A tryptophan, with its broad, flat ring, is the most distinctive residue at this site on a DUF982 domain-containing protein from Hyphomicrobiales. Around it lie mostly helical residues, some greasy and some charged, faced by a two-helix minibinder of 75 residues.

Target sequence: MSDWHFATPVRLTFGPSQQRMITNAWEAVEVLLRDWPGRRDHRYKLALVACQDALEGFRSGRIARKALVRAARMAGFGVSSR

Starting binder: SSEEADRAFDERYEEAVDAFDEYREALEELAKEGGEGSEELREKIRMFKEEFMKILKPLVEVVRAELEEEEEEER

Every structure and every change in binding here is computed, not measured. Each variant is built on and compared with the best design so far, the template, and substitutions are always in the binder.

## Position 21

Does Asp21Glu increase binding, decrease it or leave it unchanged? The prediction is essentially unchanged. Asp21, on the first helix, forms a salt bridge with target Arg34, while the longer glutamate finds no steady partner. That bridge seems dispensable, and the template stays.

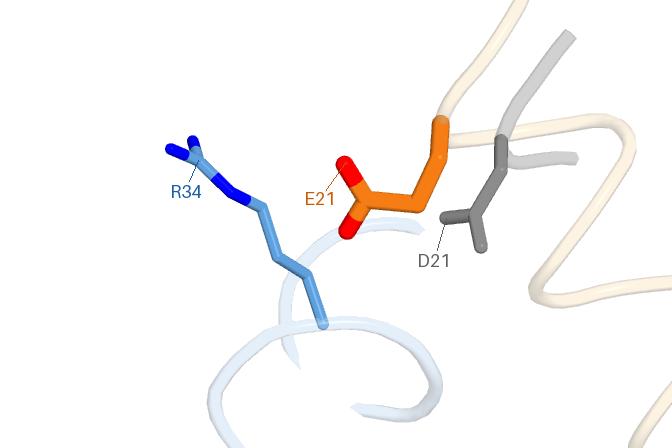
Asp21Glu beside target Arg34, with the old side chain gray, the new one orange and target residues blue. Throughout, dashed lines are the polar contacts of just the one model drawn; only those that persist from model to model count as bonds in the text.

## Positions 10 and 68

If only improved binding counts, does Asp10Gln + Glu68Asp qualify? It doesn't; predicted binding is flat. Neither original residue holds the target steadily. Gln10 only grazes target Arg40 and Asp68 stays uninvolved, so the pair is not kept.

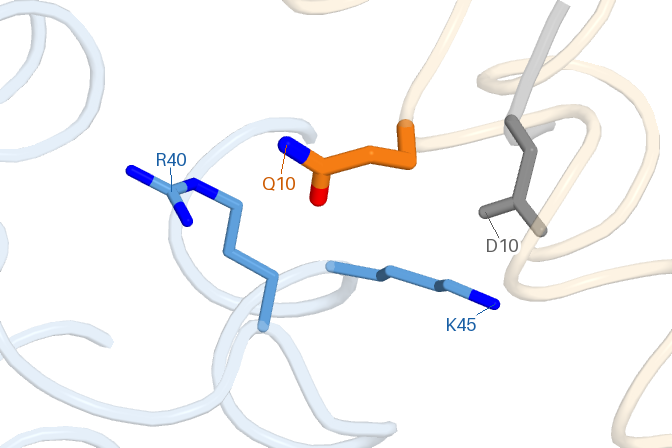
Asp10Gln with target Arg40 and Lys45.

## Positions 13 and 23

What is Tyr13Ile + Tyr23His likely to do to binding? Next to nothing, by the prediction. Ile13 keeps the tyrosine's contacts with target Leu33 and Arg40 and adds Leu48, but His23 gives up packing against the target's tryptophan, Trp26. Gain and loss may cancel, and the template stands.

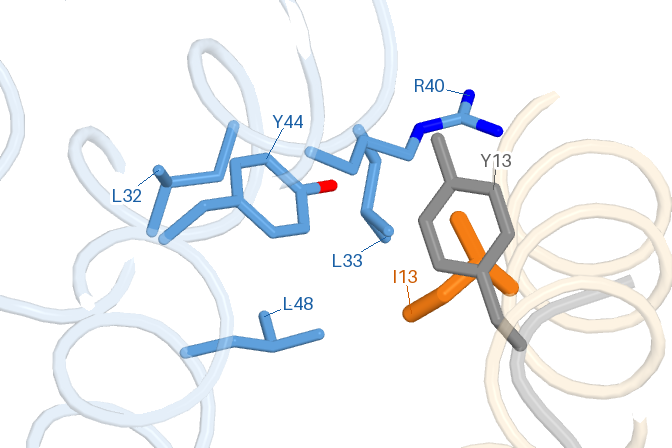
Tyr13Ile among target Leu32, Leu33, Arg40, Tyr44 and Leu48.

## Positions 5 and 17

Does Ala5Leu + Val17Ser move binding up, down or neither? Up, in the model. Position 5 has no steady contact either way, and Ser17, like the valine, only brushes target Leu33 and Arg34. Elsewhere, binder Phe20 reaches target Val29, Met53 reaches target Glu56, and Arg24 pairs with target Glu30. The binder may sit better, though neither substitution can be credited alone. This becomes the template.

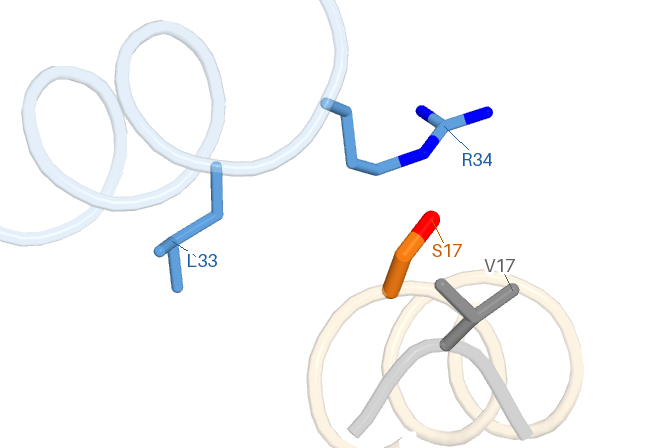
Val17Ser near target Leu33 and Arg34, with the old binder laid onto the new pose.

## Positions 9 and 67

Does Phe9Tyr + Leu67Glu earn a place? It doesn't; predicted binding falls. In the template, Phe9 rests against target Arg40, and Leu67, on the second helix, against target His42, Lys45 and Leu46. Both replacements are more polar, which could spoil that packing, but the variant's placement is too uncertain to tell.

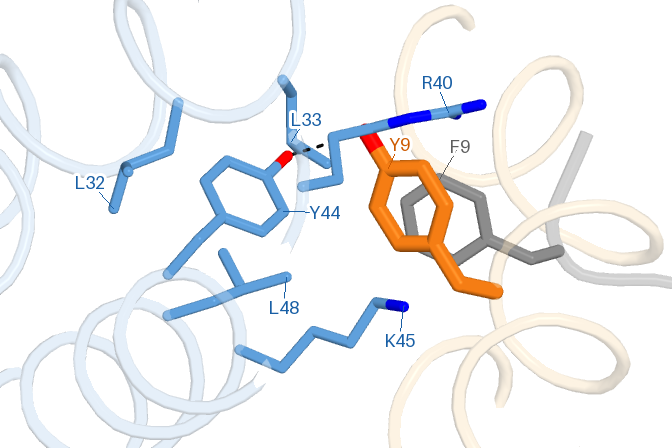
Phe9Tyr with target residues including Leu33, Arg40 and Lys45.

## Positions 49 and 59

What should we expect from Lys49Glu + Leu59Pro? Much weaker predicted binding, with no reliable docking. The template's Lys49 lies against target Trp26, and its Leu59 lightly touches target Leu33 and Leu48. Glutamate reverses a charge beside the ring, and proline tends to break a helix. Either could be responsible, and both are dropped.

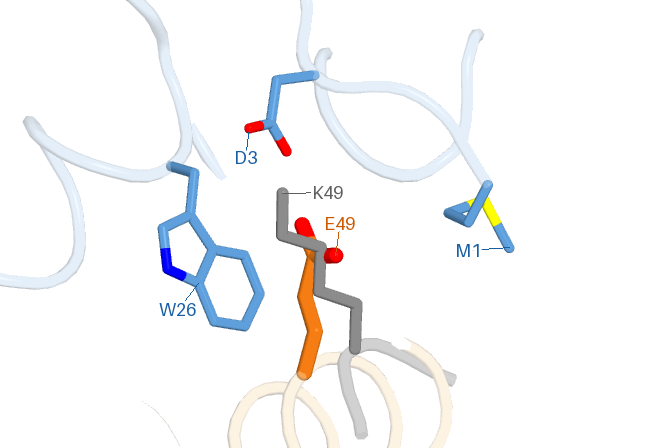
Lys49Glu with target Met1, Asp3 and Trp26, the variant laid onto the template's pose.

## Position 57

Is binding higher, lower or level with Lys57Arg? Higher, as modelled. The lysine hardly reaches target Gln52 and Glu56, whereas arginine forms a salt bridge with Glu56. Its longer reach and broad charged tip plausibly explain the gain, even though binder Phe20 slips off target Val29. Arg57 joins the template.

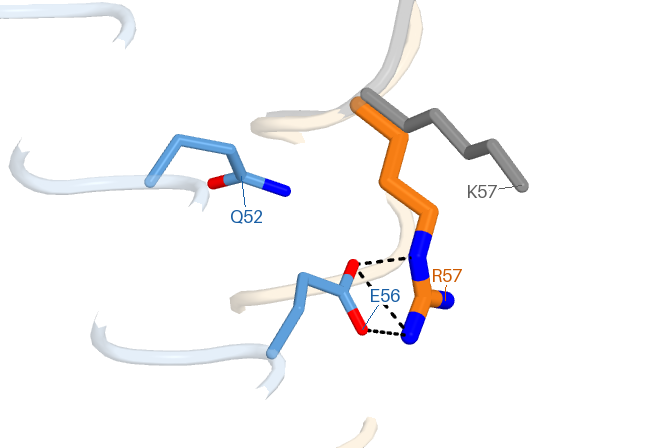
Lys57Arg with target Gln52 and Glu56.

## Position 13

Does Tyr13His make the cut? It doesn't; computed binding hardly moves. Tyrosine packs against target Leu33 and Arg34 in this template, and the smaller histidine only skims them. As with the earlier isoleucine, the position looks tolerant. Tyr13 stays.

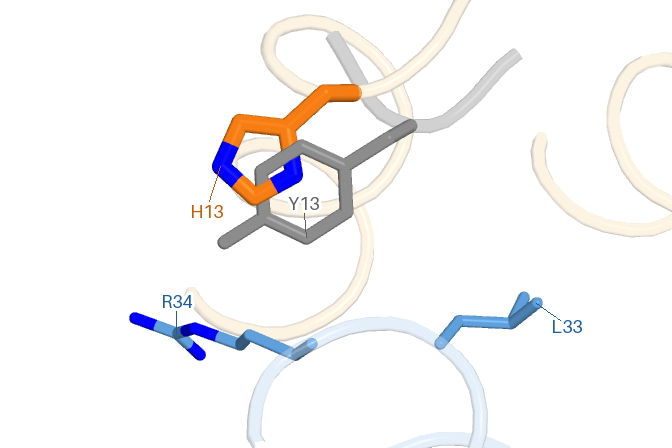
Tyr13His beside target Leu33 and Arg34.

## Positions 56 and 63

How is Leu56Phe + Val63Phe likely to affect binding? It is predicted to diminish it. Position 56 trades target Val29 and Gln52 for Leu48, while position 63 keeps target Val49 and trades Lys45 for Leu46. The whole binder shifts, suggesting that the two rings together do not fit the old arrangement. The template is retained.

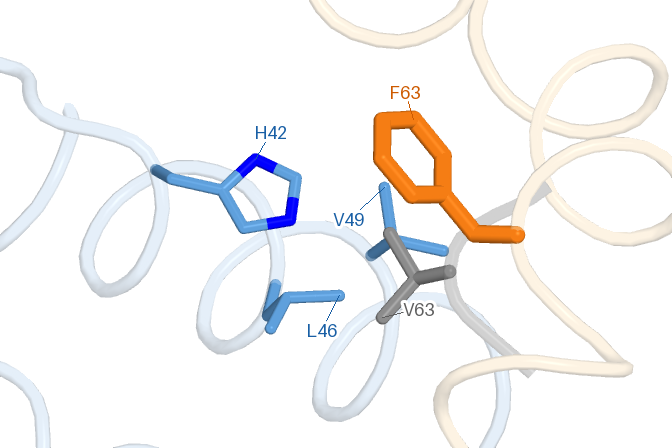
Val63Phe with target His42, Leu46 and Val49, the old binder laid onto the new pose.

## Position 59

Does Leu59Thr raise binding, lower it or leave it alone? It lowers predicted binding sharply, leaving no dependable placement. Leu59's faint contacts with target Leu33 and Leu48 hardly explain this. Threonine, like the earlier proline, suits a helix less well than leucine, so the leucine may support the binder's own structure. It stays.

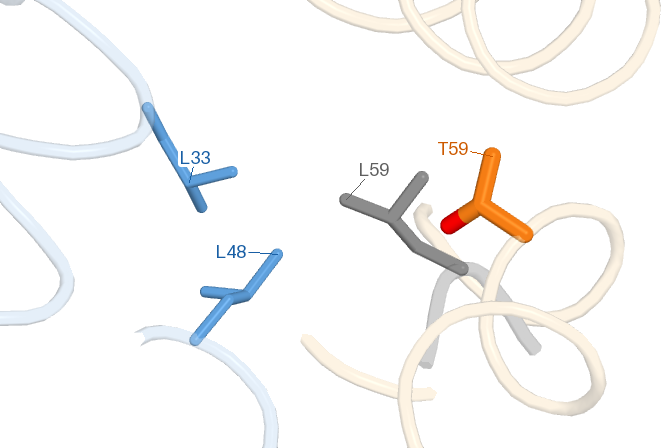
Leu59Thr near target Leu33 and Leu48, the variant laid onto the template's pose.

## Position 49

Would Lys49Leu count as an improvement? No; predicted binding drops steeply. Leucine still touches target Trp26 and adds Leu55, but the binder loses Arg24's bridge to target Glu30, Leu56's contact with target Val29 and Arg64's with target Val49. Lysine's long, positively tipped chain may suit the ring better, since the glutamate variant also fared badly. Lys49 remains.

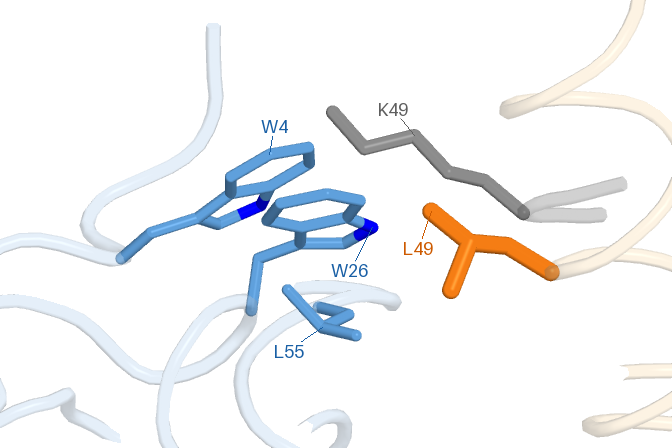
Lys49Leu with target Trp4, Trp26 and Leu55, the old binder laid onto the new pose.

## Positions 20 and 64

What will Phe20Asn + Arg64Glu probably do? Weaken predicted binding greatly, with no trustworthy docking. Phe20 covers target Trp26 and Glu30, while Arg64 lies on target Val49 and pairs with Asp53. Losing a large ring and putting an acid near an acid could each do harm. Neither change is kept.

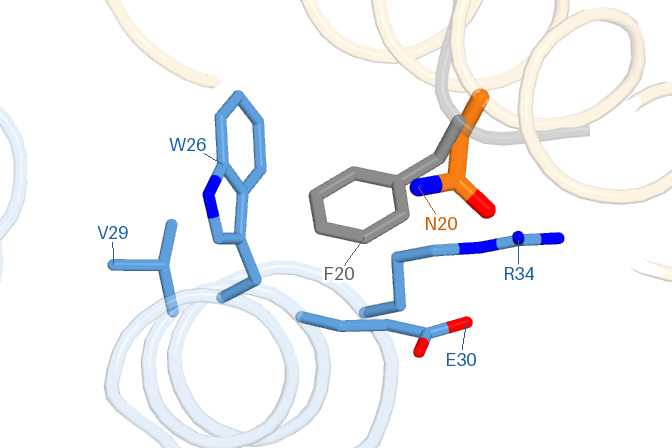
Phe20Asn with target Trp26, Val29, Glu30 and Arg34, the variant laid onto the template's pose.

## Positions 21 and 56

Does binding rise, fall or hold with Asp21Leu + Leu56Phe? It rises greatly in the prediction. Leu21 packs against target Arg34 in place of the salt bridge. Phe56 keeps the leucine's contacts with target Val29 and Gln52 and adds Leu33 and Leu48, apparently filling a greasy hollow.

The same phenylalanine fared worse alongside Phe63, so its context seems to matter, though we cannot separate its share from Leu21's. Both enter the template.

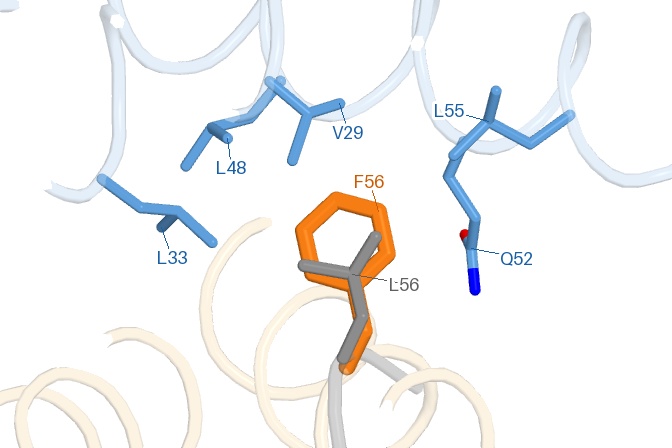
Leu56Phe among target Val29, Leu33, Leu48, Gln52 and Leu55.

## Position 66

Is Glu66Gln worth keeping? It is; predicted binding goes up. Glutamate both packs against target Lys45 and forms a salt bridge with it, whereas glutamine keeps only the packing. The contacts don't explain the gain, though one less charge on this very acidic stretch of binder may help. Gln66 is carried forward.

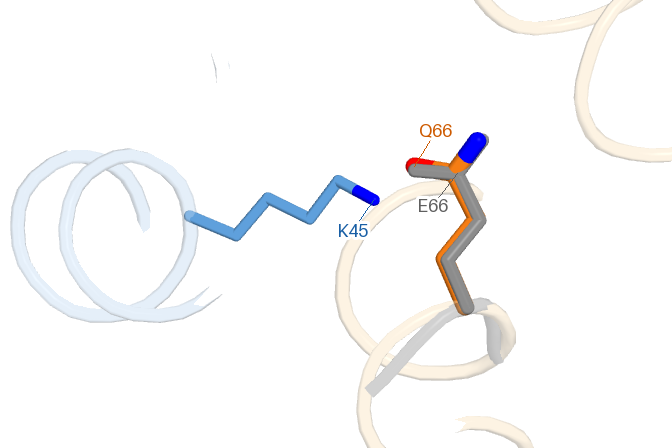
Glu66Gln beside target Lys45.

## Positions 23 and 60

What is the likely effect of Tyr23Trp + Val60Tyr? A large loss of predicted binding. Trp23 still meets target Trp26, and Tyr60 keeps target Val49 and Gln52 while adding a hydrogen bond to Asp53. But binder Arg64 loses its links to target Gln52 and Asp53, and Met53 leaves target Trp26. The larger side chains may displace useful neighbours, so the template stands.

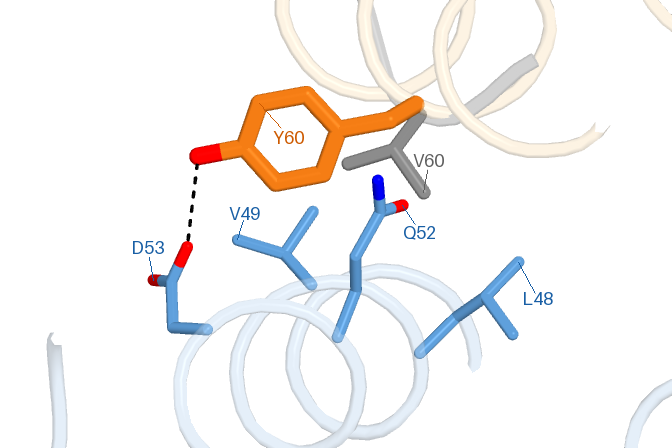
Val60Tyr with target Leu48, Val49, Gln52 and Asp53.

## Positions 52 and 67

Is binding stronger, weaker or the same with Phe52Leu + Leu67Trp? Far weaker, the model says. Phe52 spans target Trp26, Val29 and Leu33, but leucine reaches only Trp26. Trp67 adds target Val49 to its predecessor's contacts, while binder Arg64 loses Val49 and Gln52. Underfilling one spot and crowding another are both plausible causes. The pair is discarded.

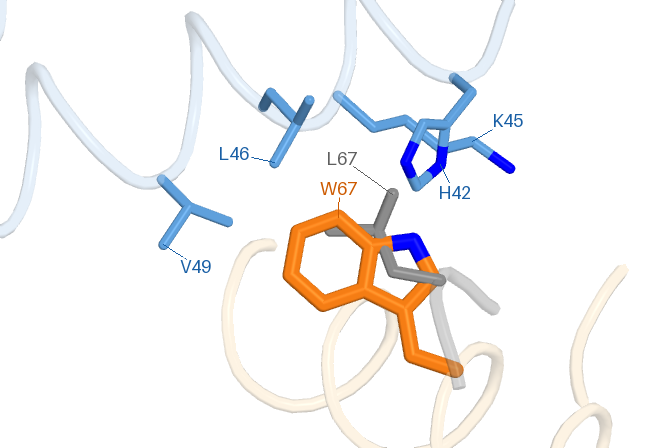
Leu67Trp with target His42, Lys45, Leu46 and Val49.

## Positions 56 and 70

Does Phe56Tyr + Glu70Arg qualify as a gain? It doesn't; predicted binding declines. Tyr56 hydrogen-bonds to the backbone of target Leu48 but loses Leu33. Arg70 merely rests against target His42, giving up glutamate's hydrogen bond to it and salt bridge with Lys45. A hydroxyl in a greasy hollow or a positive charge near that lysine could be the cost. The template holds.

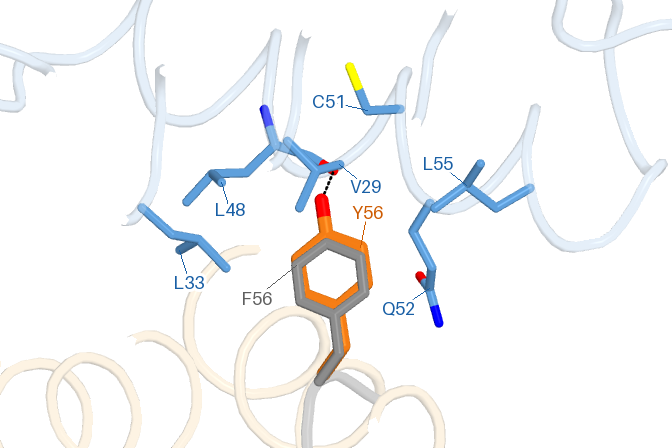
Phe56Tyr with target residues including Val29, Leu33, Leu48 and Gln52.

## What the target wants

The best design carries Ala5Leu + Val17Ser + Asp21Leu + Leu56Phe + Lys57Arg + Glu66Gln. It is predicted to bind far better than the start, with a confidently modelled interface.

Final binder: SSEELDRAFDERYEEASDAFLEYREALEELAKEGGEGSEELREKIRMFKEEFMKIFRPLVEVVRAQLEEEEEEER

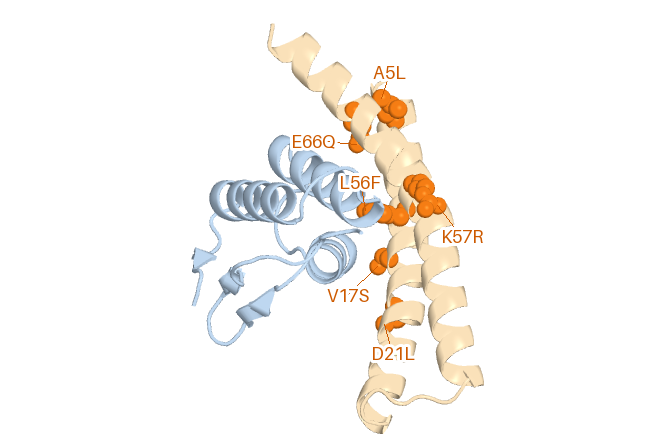
The final complex, with the target pale blue, the binder pale orange and side chains that differ from the start as orange spheres.

The predictions favor an aromatic centre: binder Phe20, Phe52 and Phe56 cover target Trp26, Val29, Leu33 and Leu48, with Tyr23 and Lys49 also against the tryptophan. Beside this centre, binder Ser17 ends up hydrogen-bonded to target Leu33 and Arg34, and Leu21 packs against Arg34. Farther along, modest hydrophobic side chains at binder positions 60, 63 and 67 suit the surface around target Lys45, Leu46 and Val49.

At the rim, the predictions favor binder arginines at 24, 57 and 64, facing target Glu30, Glu56 and Asp53, and Glu70 facing target His42 and Lys45. Not every salt bridge pays, however: neutral glutamine is preferred at binder position 66.

They argue against replacing binder Lys49 or Leu59 and, less certainly because these changes came in pairs, against shrinking the central rings, putting large aromatics at 60, 63 or 67, or reversing the charges at 64 and 70.